The target was a thiol-disulfide isomerase/thioredoxin from Rhodobacterales.

Target sequence: MRWFISVVLYTALVLGANAQGADPAAIAQLREGSMRKLTLAESPQPVPQVAFTDAQGRELHLGDWSGKHVLVNFWATWCAPCRKELPALDALNRDLGGETFEVVTIAVGRNPLPAIERLFSELGVEHLPVYLDTRMELARAMGVLGLPVTVILDPQGREIARMTGDAEWDSDSARAIVAALTADADSAVQAPE

Starting minibinder, the first parent: SEDEEKEFKLALKYQKEFLKQNGYEFSVEVDEDDEEDKDLFMDYYYFIYEDDPDFRKFLRRVQ

Computed backbone of the complex, before any changes:
Amino acid sequence: MRWFISVVLYTALVLGANAQGADPAAIAQLREGSMRKLTLAESPQPVPQVAFTDAQGRELHLGDWSGKHVLVNFWATWCAPCRKELPALDALNRDLGGETFEVVTIAVGRNPLPAIERLFSELGVEHLPVYLDTRMELARAMGVLGLPVTVILDPQGREIARMTGDAEWDSDSARAIVAALTADADSAVQAPE
Amino acid sequence: SEDEEKEFKLALKYQKEFLKQNGYEFSVEVDEDDEEDKDLFMDYYYFIYEDDPDFRKFLRRVQ
Repeated sequence: MRWFISVVLYTALVLGANAQGADPAAIAQLREGSMRKLTLAESPQPVPQVAFTDAQGRELHLGDWSGKHVLVNFWATWCAPCRKELPALDALNRDLGGETFEVVTIAVGRNPLPAIERLFSELGVEHLPVYLDTRMELARAMGVLGLPVTVILDPQGREIARMTGDAEWDSDSARAIVAALTADADSAVQAPE
Repeated sequence: SEDEEKEFKLALKYQKEFLKQNGYEFSVEVDEDDEEDKDLFMDYYYFIYEDDPDFRKFLRRVQ
């Protein structure tokens, strides 16, 4: 009996109403501390398919991540609050990244690759691939006016949440929100099957 | 230089004010002791200036 207390808690807090991913009311209850700045969309919103690149200049679009939830972070090397949250984003991607979730950090404007690489080395960032929006075309199309901005996409590539400003992305609150977003309602309650 | 430092501080001030008027509740923070960071911020600032007519209009009003 003691071993099932955690399962009951998860069922009560996370999954009773979350059959289509995010019940905004349930996600809202998981927001604590800096995560209270996370704004949940009333309905999923399409995002523009504007090109950006990887570190080798290969063209990409956010639709290339279809099939998983994506936490898209817009940042720059000159942005102090952006740098402050990079280790937490790295930890989040290390621990929760995979077939159902990924953190995608996109450096906006001119960010020399040696400067990014030096910064990542100094911060111990090892699990964030480098993506570049050098001409700021993606950021502008997504309404990113300042940095950092973080946008959460559903598996259909639609925006479901947004945060302006930095956050503790490796906190228990952030991890619980990602877990709730990525849970399959059937998977989450299949223990009774 | 002193002129470059003055330009940087004005750019940072105006960018922060523009963002606030557009509903952002956070500040842009740049490491003022890091000359490379300040140069990269100025590149970002001038890129926004060239691309955003509302930012250009804002600057004309406050300058």

Every structure and binding outcome here was predicted, and none was measured.

## Mutant 1

F41R+I48V+D51L gave a predicted loss in affinity. In the parent, Phe41, Ile48 and Asp51 of helix 2 lay against the target's Trp78, Met136 and Arg140, respectively. The mutant could not be placed reliably, and no single change could be blamed.

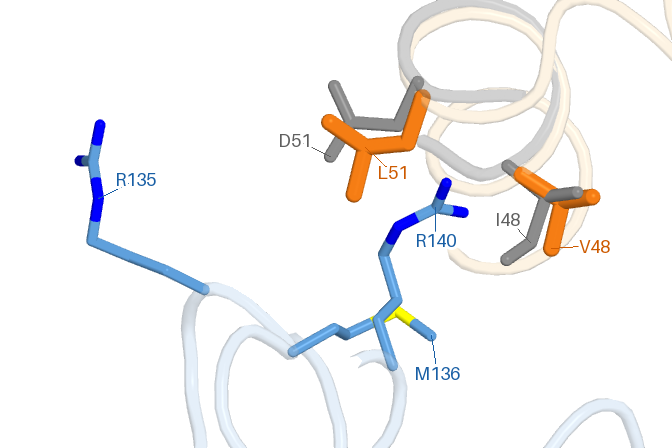
D51L and I48V overlaid on the parent's pose, with old side chains gray, new ones orange, and target Arg135, Met136 and Arg140 blue. These views use one predicted model apiece and draw its polar contacts as dashes; the description keeps to bonds found in a majority of the models.

## Mutant 2

Y24Q+V30W+D37F did essentially nothing to predicted binding, so the parent stayed. In the binder's loop, Gln24 lacked tyrosine's hydrogen bonds to the target backbone, and position 30 left target Trp78. Binder Phe37 kept that contact but traded a salt bridge with target Arg83 for packing against Thr77.

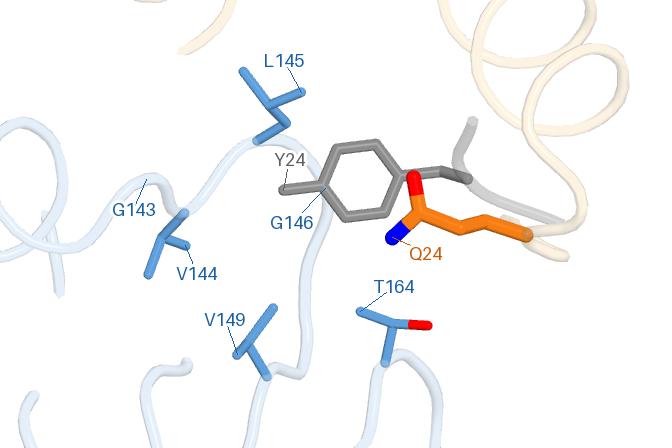
Y24Q beside target Gly143, Leu145 and Thr164.

## Mutant 3

The verdict on D51N was steady predicted binding. The binder's neutral Asn51 only grazed target Arg140, suggesting that aspartate's charge and packing had added little.

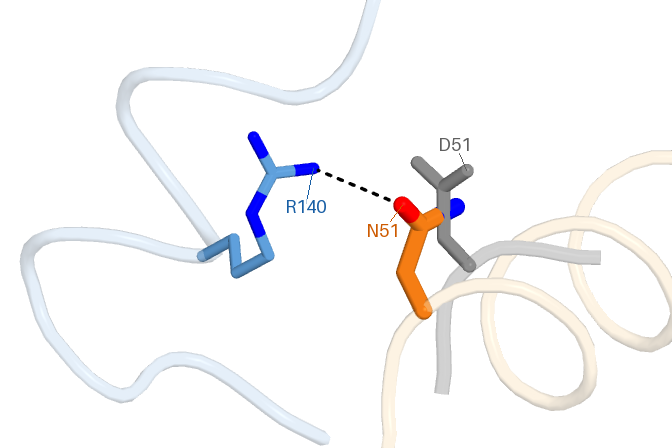
D51N beside target Arg140.

## Mutant 4

V30W+D43Q+Y44D brought a loss in predicted affinity. No dependable pose emerged. On the parent's helix 2, Asp43 had paired with target Arg110, while Tyr44 had touched target Trp78 and Met136 and hydrogen-bonded to the Leu145 backbone. Either loss could have mattered, as could replacing the loop's Val30.

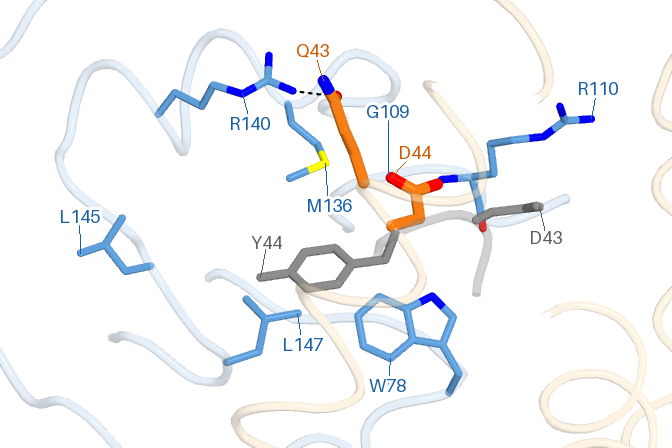
Y44D and D43Q near target Trp78, Arg110, Met136 and Leu145.

## Mutant 5

Relative to the parent, L40E left modelled binding about the same. On helix 2, Leu40 had rested against target Trp78 and Pro112, whereas glutamate formed a salt bridge with target Arg110. Binder Asp37 lost its own bridge, so gains and losses may have cancelled.

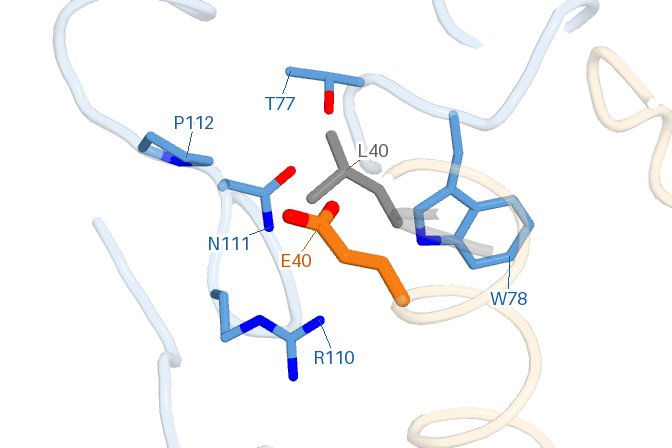
L40E near target Trp78, Arg110 and Pro112.

## Mutant 6

With D51Q, predicted binding held steady. Glutamine kept the contact with target Arg140, again suggesting that binder position 51 needed no negative charge. The starting design remained the parent.

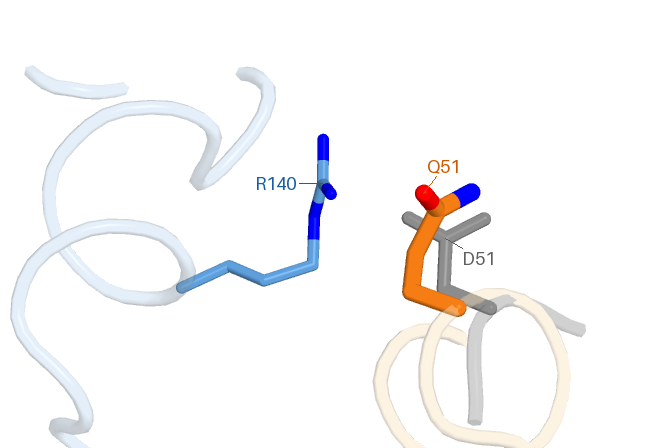
D51Q beside target Arg140.

## Mutant 7

F26G produced a predicted gain in affinity and became the parent. The loop's Phe26 had covered target Gly146, Leu147, Thr164 and Gly165, while glycine made no lasting contact. However, hydrogen bonds appeared from the binder's Glu25 backbone to target Thr164, and from binder Tyr49 to the target's Leu145 backbone, which binder Tyr24 released. Glycine allows backbone angles that other residues resist, so the loop may have settled more comfortably.

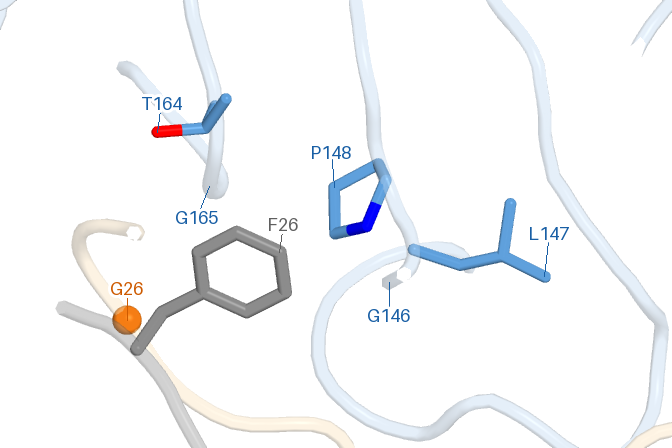
F26G near target Gly146, Leu147, Thr164 and Gly165.

## Mutant 8

Y44V sharply reduced predicted binding. The parent's Tyr44 had nestled among target Trp78, Val108, Met136 and Leu147 and hydrogen-bonded to the Leu145 backbone. The mutant had no trustworthy pose, plausibly because valine is too short to fill that space and has no hydroxyl.

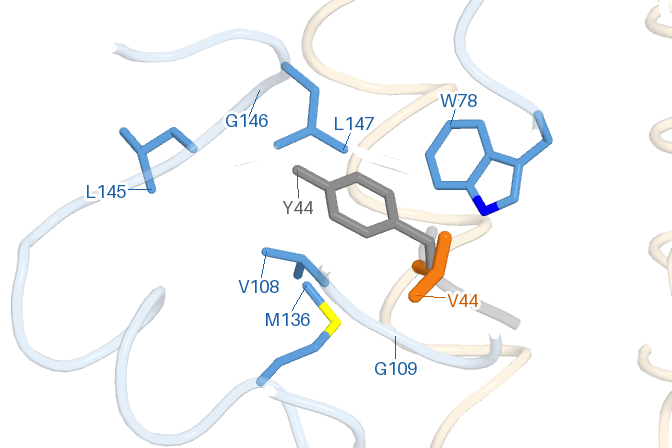
Y44V among target Trp78, Val108, Met136, Leu145 and Leu147.

## Mutant 9

The computed verdict on L40M was unchanged binding, and it was not kept. Like leucine, the binder's Met40 lay against target Trp78 and Arg110. The two are similar in size and hydrophobicity, which probably made them interchangeable here.

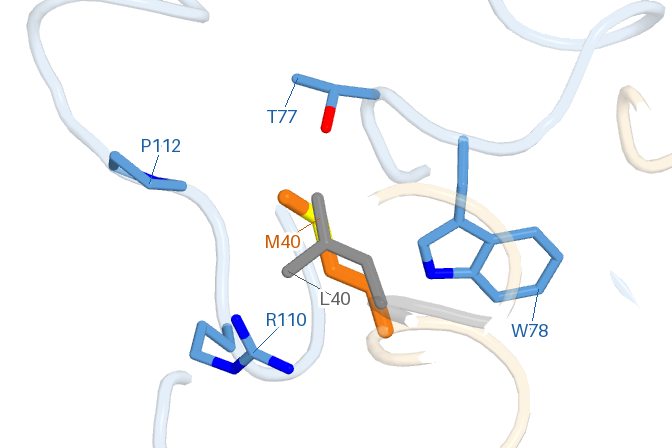
L40M near target Trp78, Arg110 and Pro112.

## Mutant 10

D37P caused a large predicted loss in affinity. Binder Asp37 had touched target Trp78 and paired with Arg83, and the mutant could not be positioned with confidence. That salt bridge had disappeared harmlessly in earlier mutants, so the likelier cause was proline's rigid backbone distorting helix 2.

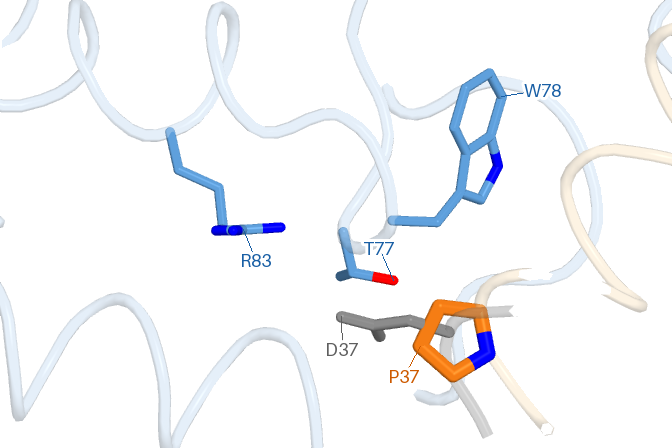
D37P near target Thr77, Trp78 and Arg83.

## Mutant 11

D37A+F47N+D51H improved predicted binding, and all three helix 2 changes were carried forward. Ala37 gave up the salt bridge but stayed against target Trp78. Asn47 lost phenylalanine's contact with target Arg135, while still touching Met136 and hydrogen-bonding to Arg140. Binder His51 reached that arginine, which Asp51 had no longer held. Alanine's preference for helices or a better polar fit around the arginine could have helped, but their effects were not separated.

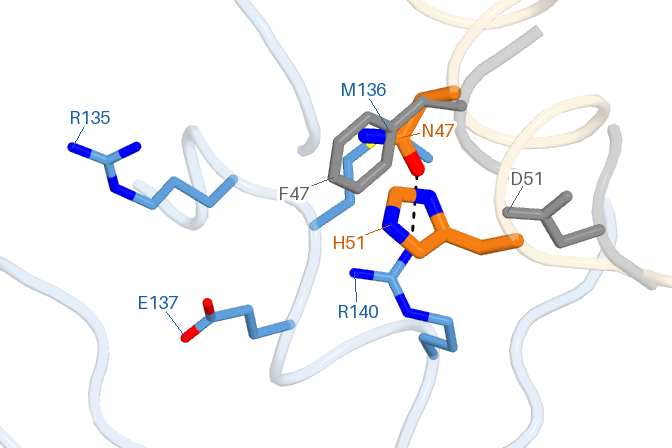
F47N and D51H near target Arg135, Met136 and Arg140.

## Mutant 12

For Y44L, the verdict was far weaker predicted binding. The binder's Leu44 still touched target Trp78, Met136 and Leu147, but the hydrogen bond to the Leu145 backbone was gone. Hydrophobic contact alone apparently fell short, although this change could not distinguish the value of tyrosine's hydroxyl from that of its ring.

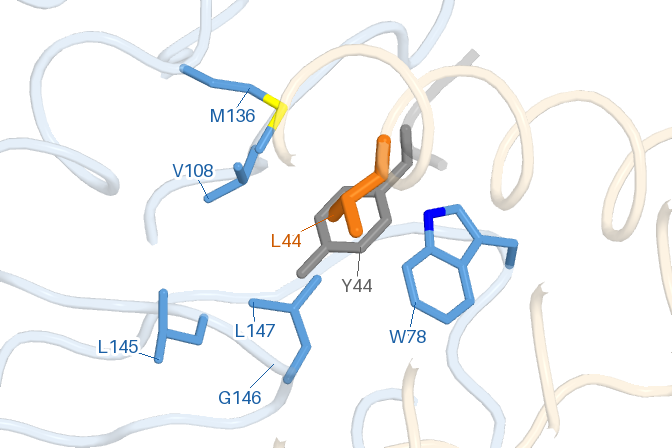
Y44L among target Trp78, Met136, Leu145 and Leu147.

## Mutant 13

Y24N showed no real change in predicted affinity and was not retained. The smaller loop residue kept target Thr164 but lost Gly146. A new backbone hydrogen bond between binder Ser27 and target Leu147 may have compensated.

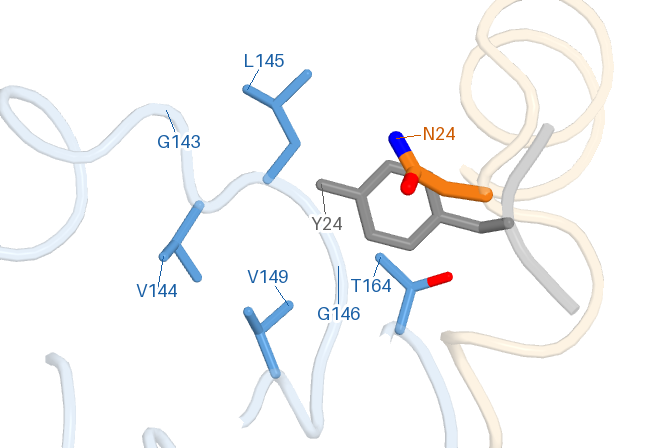
Y24N near target Gly146 and Thr164.

## Mutant 14

Compared with the parent, F41N greatly reduced modelled binding. Asn41 on helix 2 still met target Trp78, but binder Val28 and Val30 lost it, and binder Glu29 lost its backbone hydrogen bond to target Ala80. The phenyl ring may have supported a hydrophobic cluster that held the loop in place.

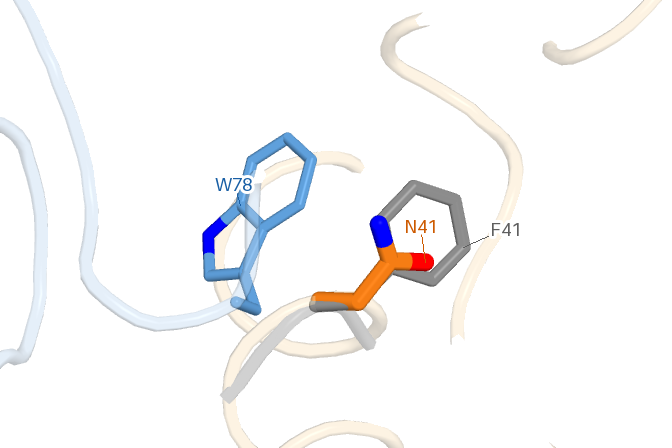
F41N beside target Trp78.

## Mutant 15

With Y24L, predicted binding worsened. Binder Tyr24 had rested on target Gly146 and Thr164, whereas leucine merely brushed Leu145 and Thr164. Binder Leu19 also lost target Leu145, though other residues gained it. Since asparagine was tolerated, as was glutamine in combination, this site near the target backbone may prefer a polar group.

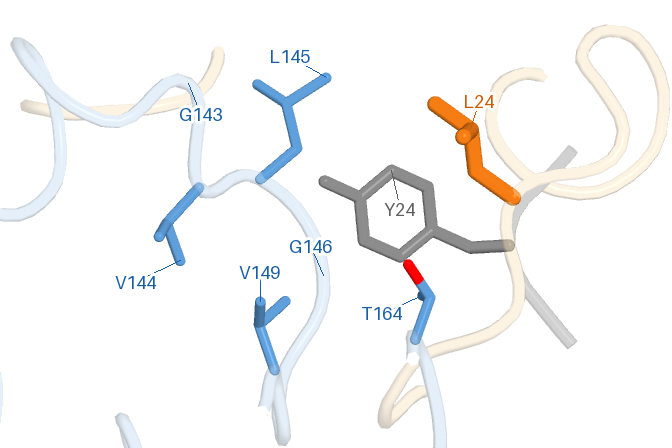
Y24L near target Leu145, Gly146 and Thr164.

## Mutant 16

F18V led to a large loss in computed affinity. Phe18 on helix 1 had leaned against target Leu145, which valine scarcely reached, and binder His51 also lost target Arg140. Valine's shorter reach and poorer fit to helices were both plausible causes.

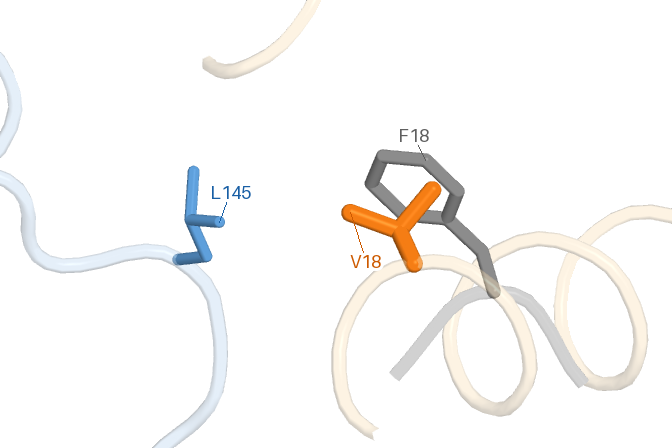
F18V beside target Leu145.

## Mutant 17

D52N greatly improved predicted binding and was kept. This loop position only skimmed target Leu145 before and after, so its own contacts did not explain the gain. Elsewhere, binder Tyr24 gained packing and a hydrogen bond at the target's Gly165 backbone, and the binder's Glu25 backbone regained its bond to target Thr164. Removing the charge may have helped indirectly.

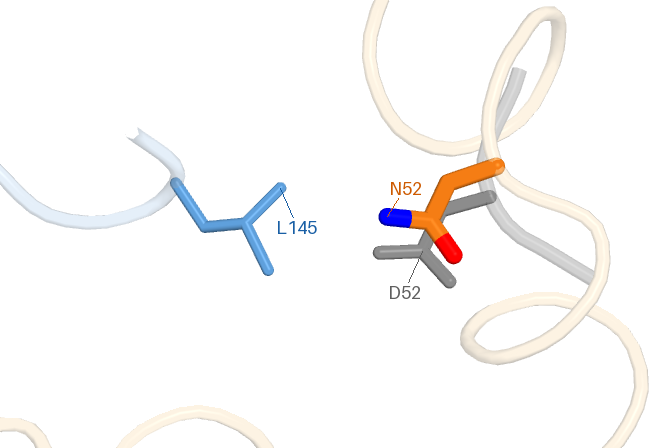
D52N beside target Leu145.

## What the predictions favored

The best design was mutant 17, which carried F26G+D37A+F47N+D51H+D52N and was predicted to bind far better than the start, with a confidently modelled interface.

Final sequence: SEDEEKEFKLALKYQKEFLKQNGYEGSVEVDEDDEEAKDLFMDYYYNIYEHNPDFRKFLRRVQ

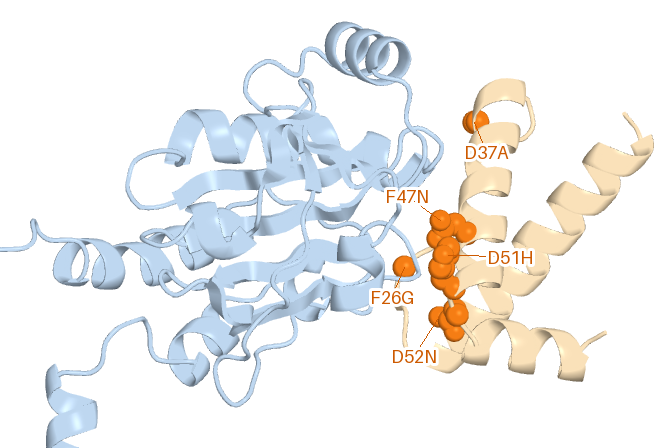
The final complex, with the target pale blue, the binder pale orange and the side chains that differ from the start as orange spheres.

The predictions favored aromatic residues at three binder positions: Tyr44 among target Trp78, Val108, Met136 and Leu147, with a hydrogen bond to the Leu145 backbone; Phe41 against target Trp78; and Phe18 against target Leu145. Every single replacement tried at these positions was very costly.

The surrounding binder positions were more forgiving. Position 40 accepted leucine, methionine or glutamate, and position 24 suited tyrosine or an amide. The favored design had glycine at 26, neutral asparagine at 52, and the combination of Ala37 against target Trp78 with Asn47 and His51 at target Arg140. The salt bridge to target Arg83 appeared dispensable.

The predictions argued against smaller, nonaromatic side chains at binder positions 18, 41 and 44, proline at 37, and leucine at 24.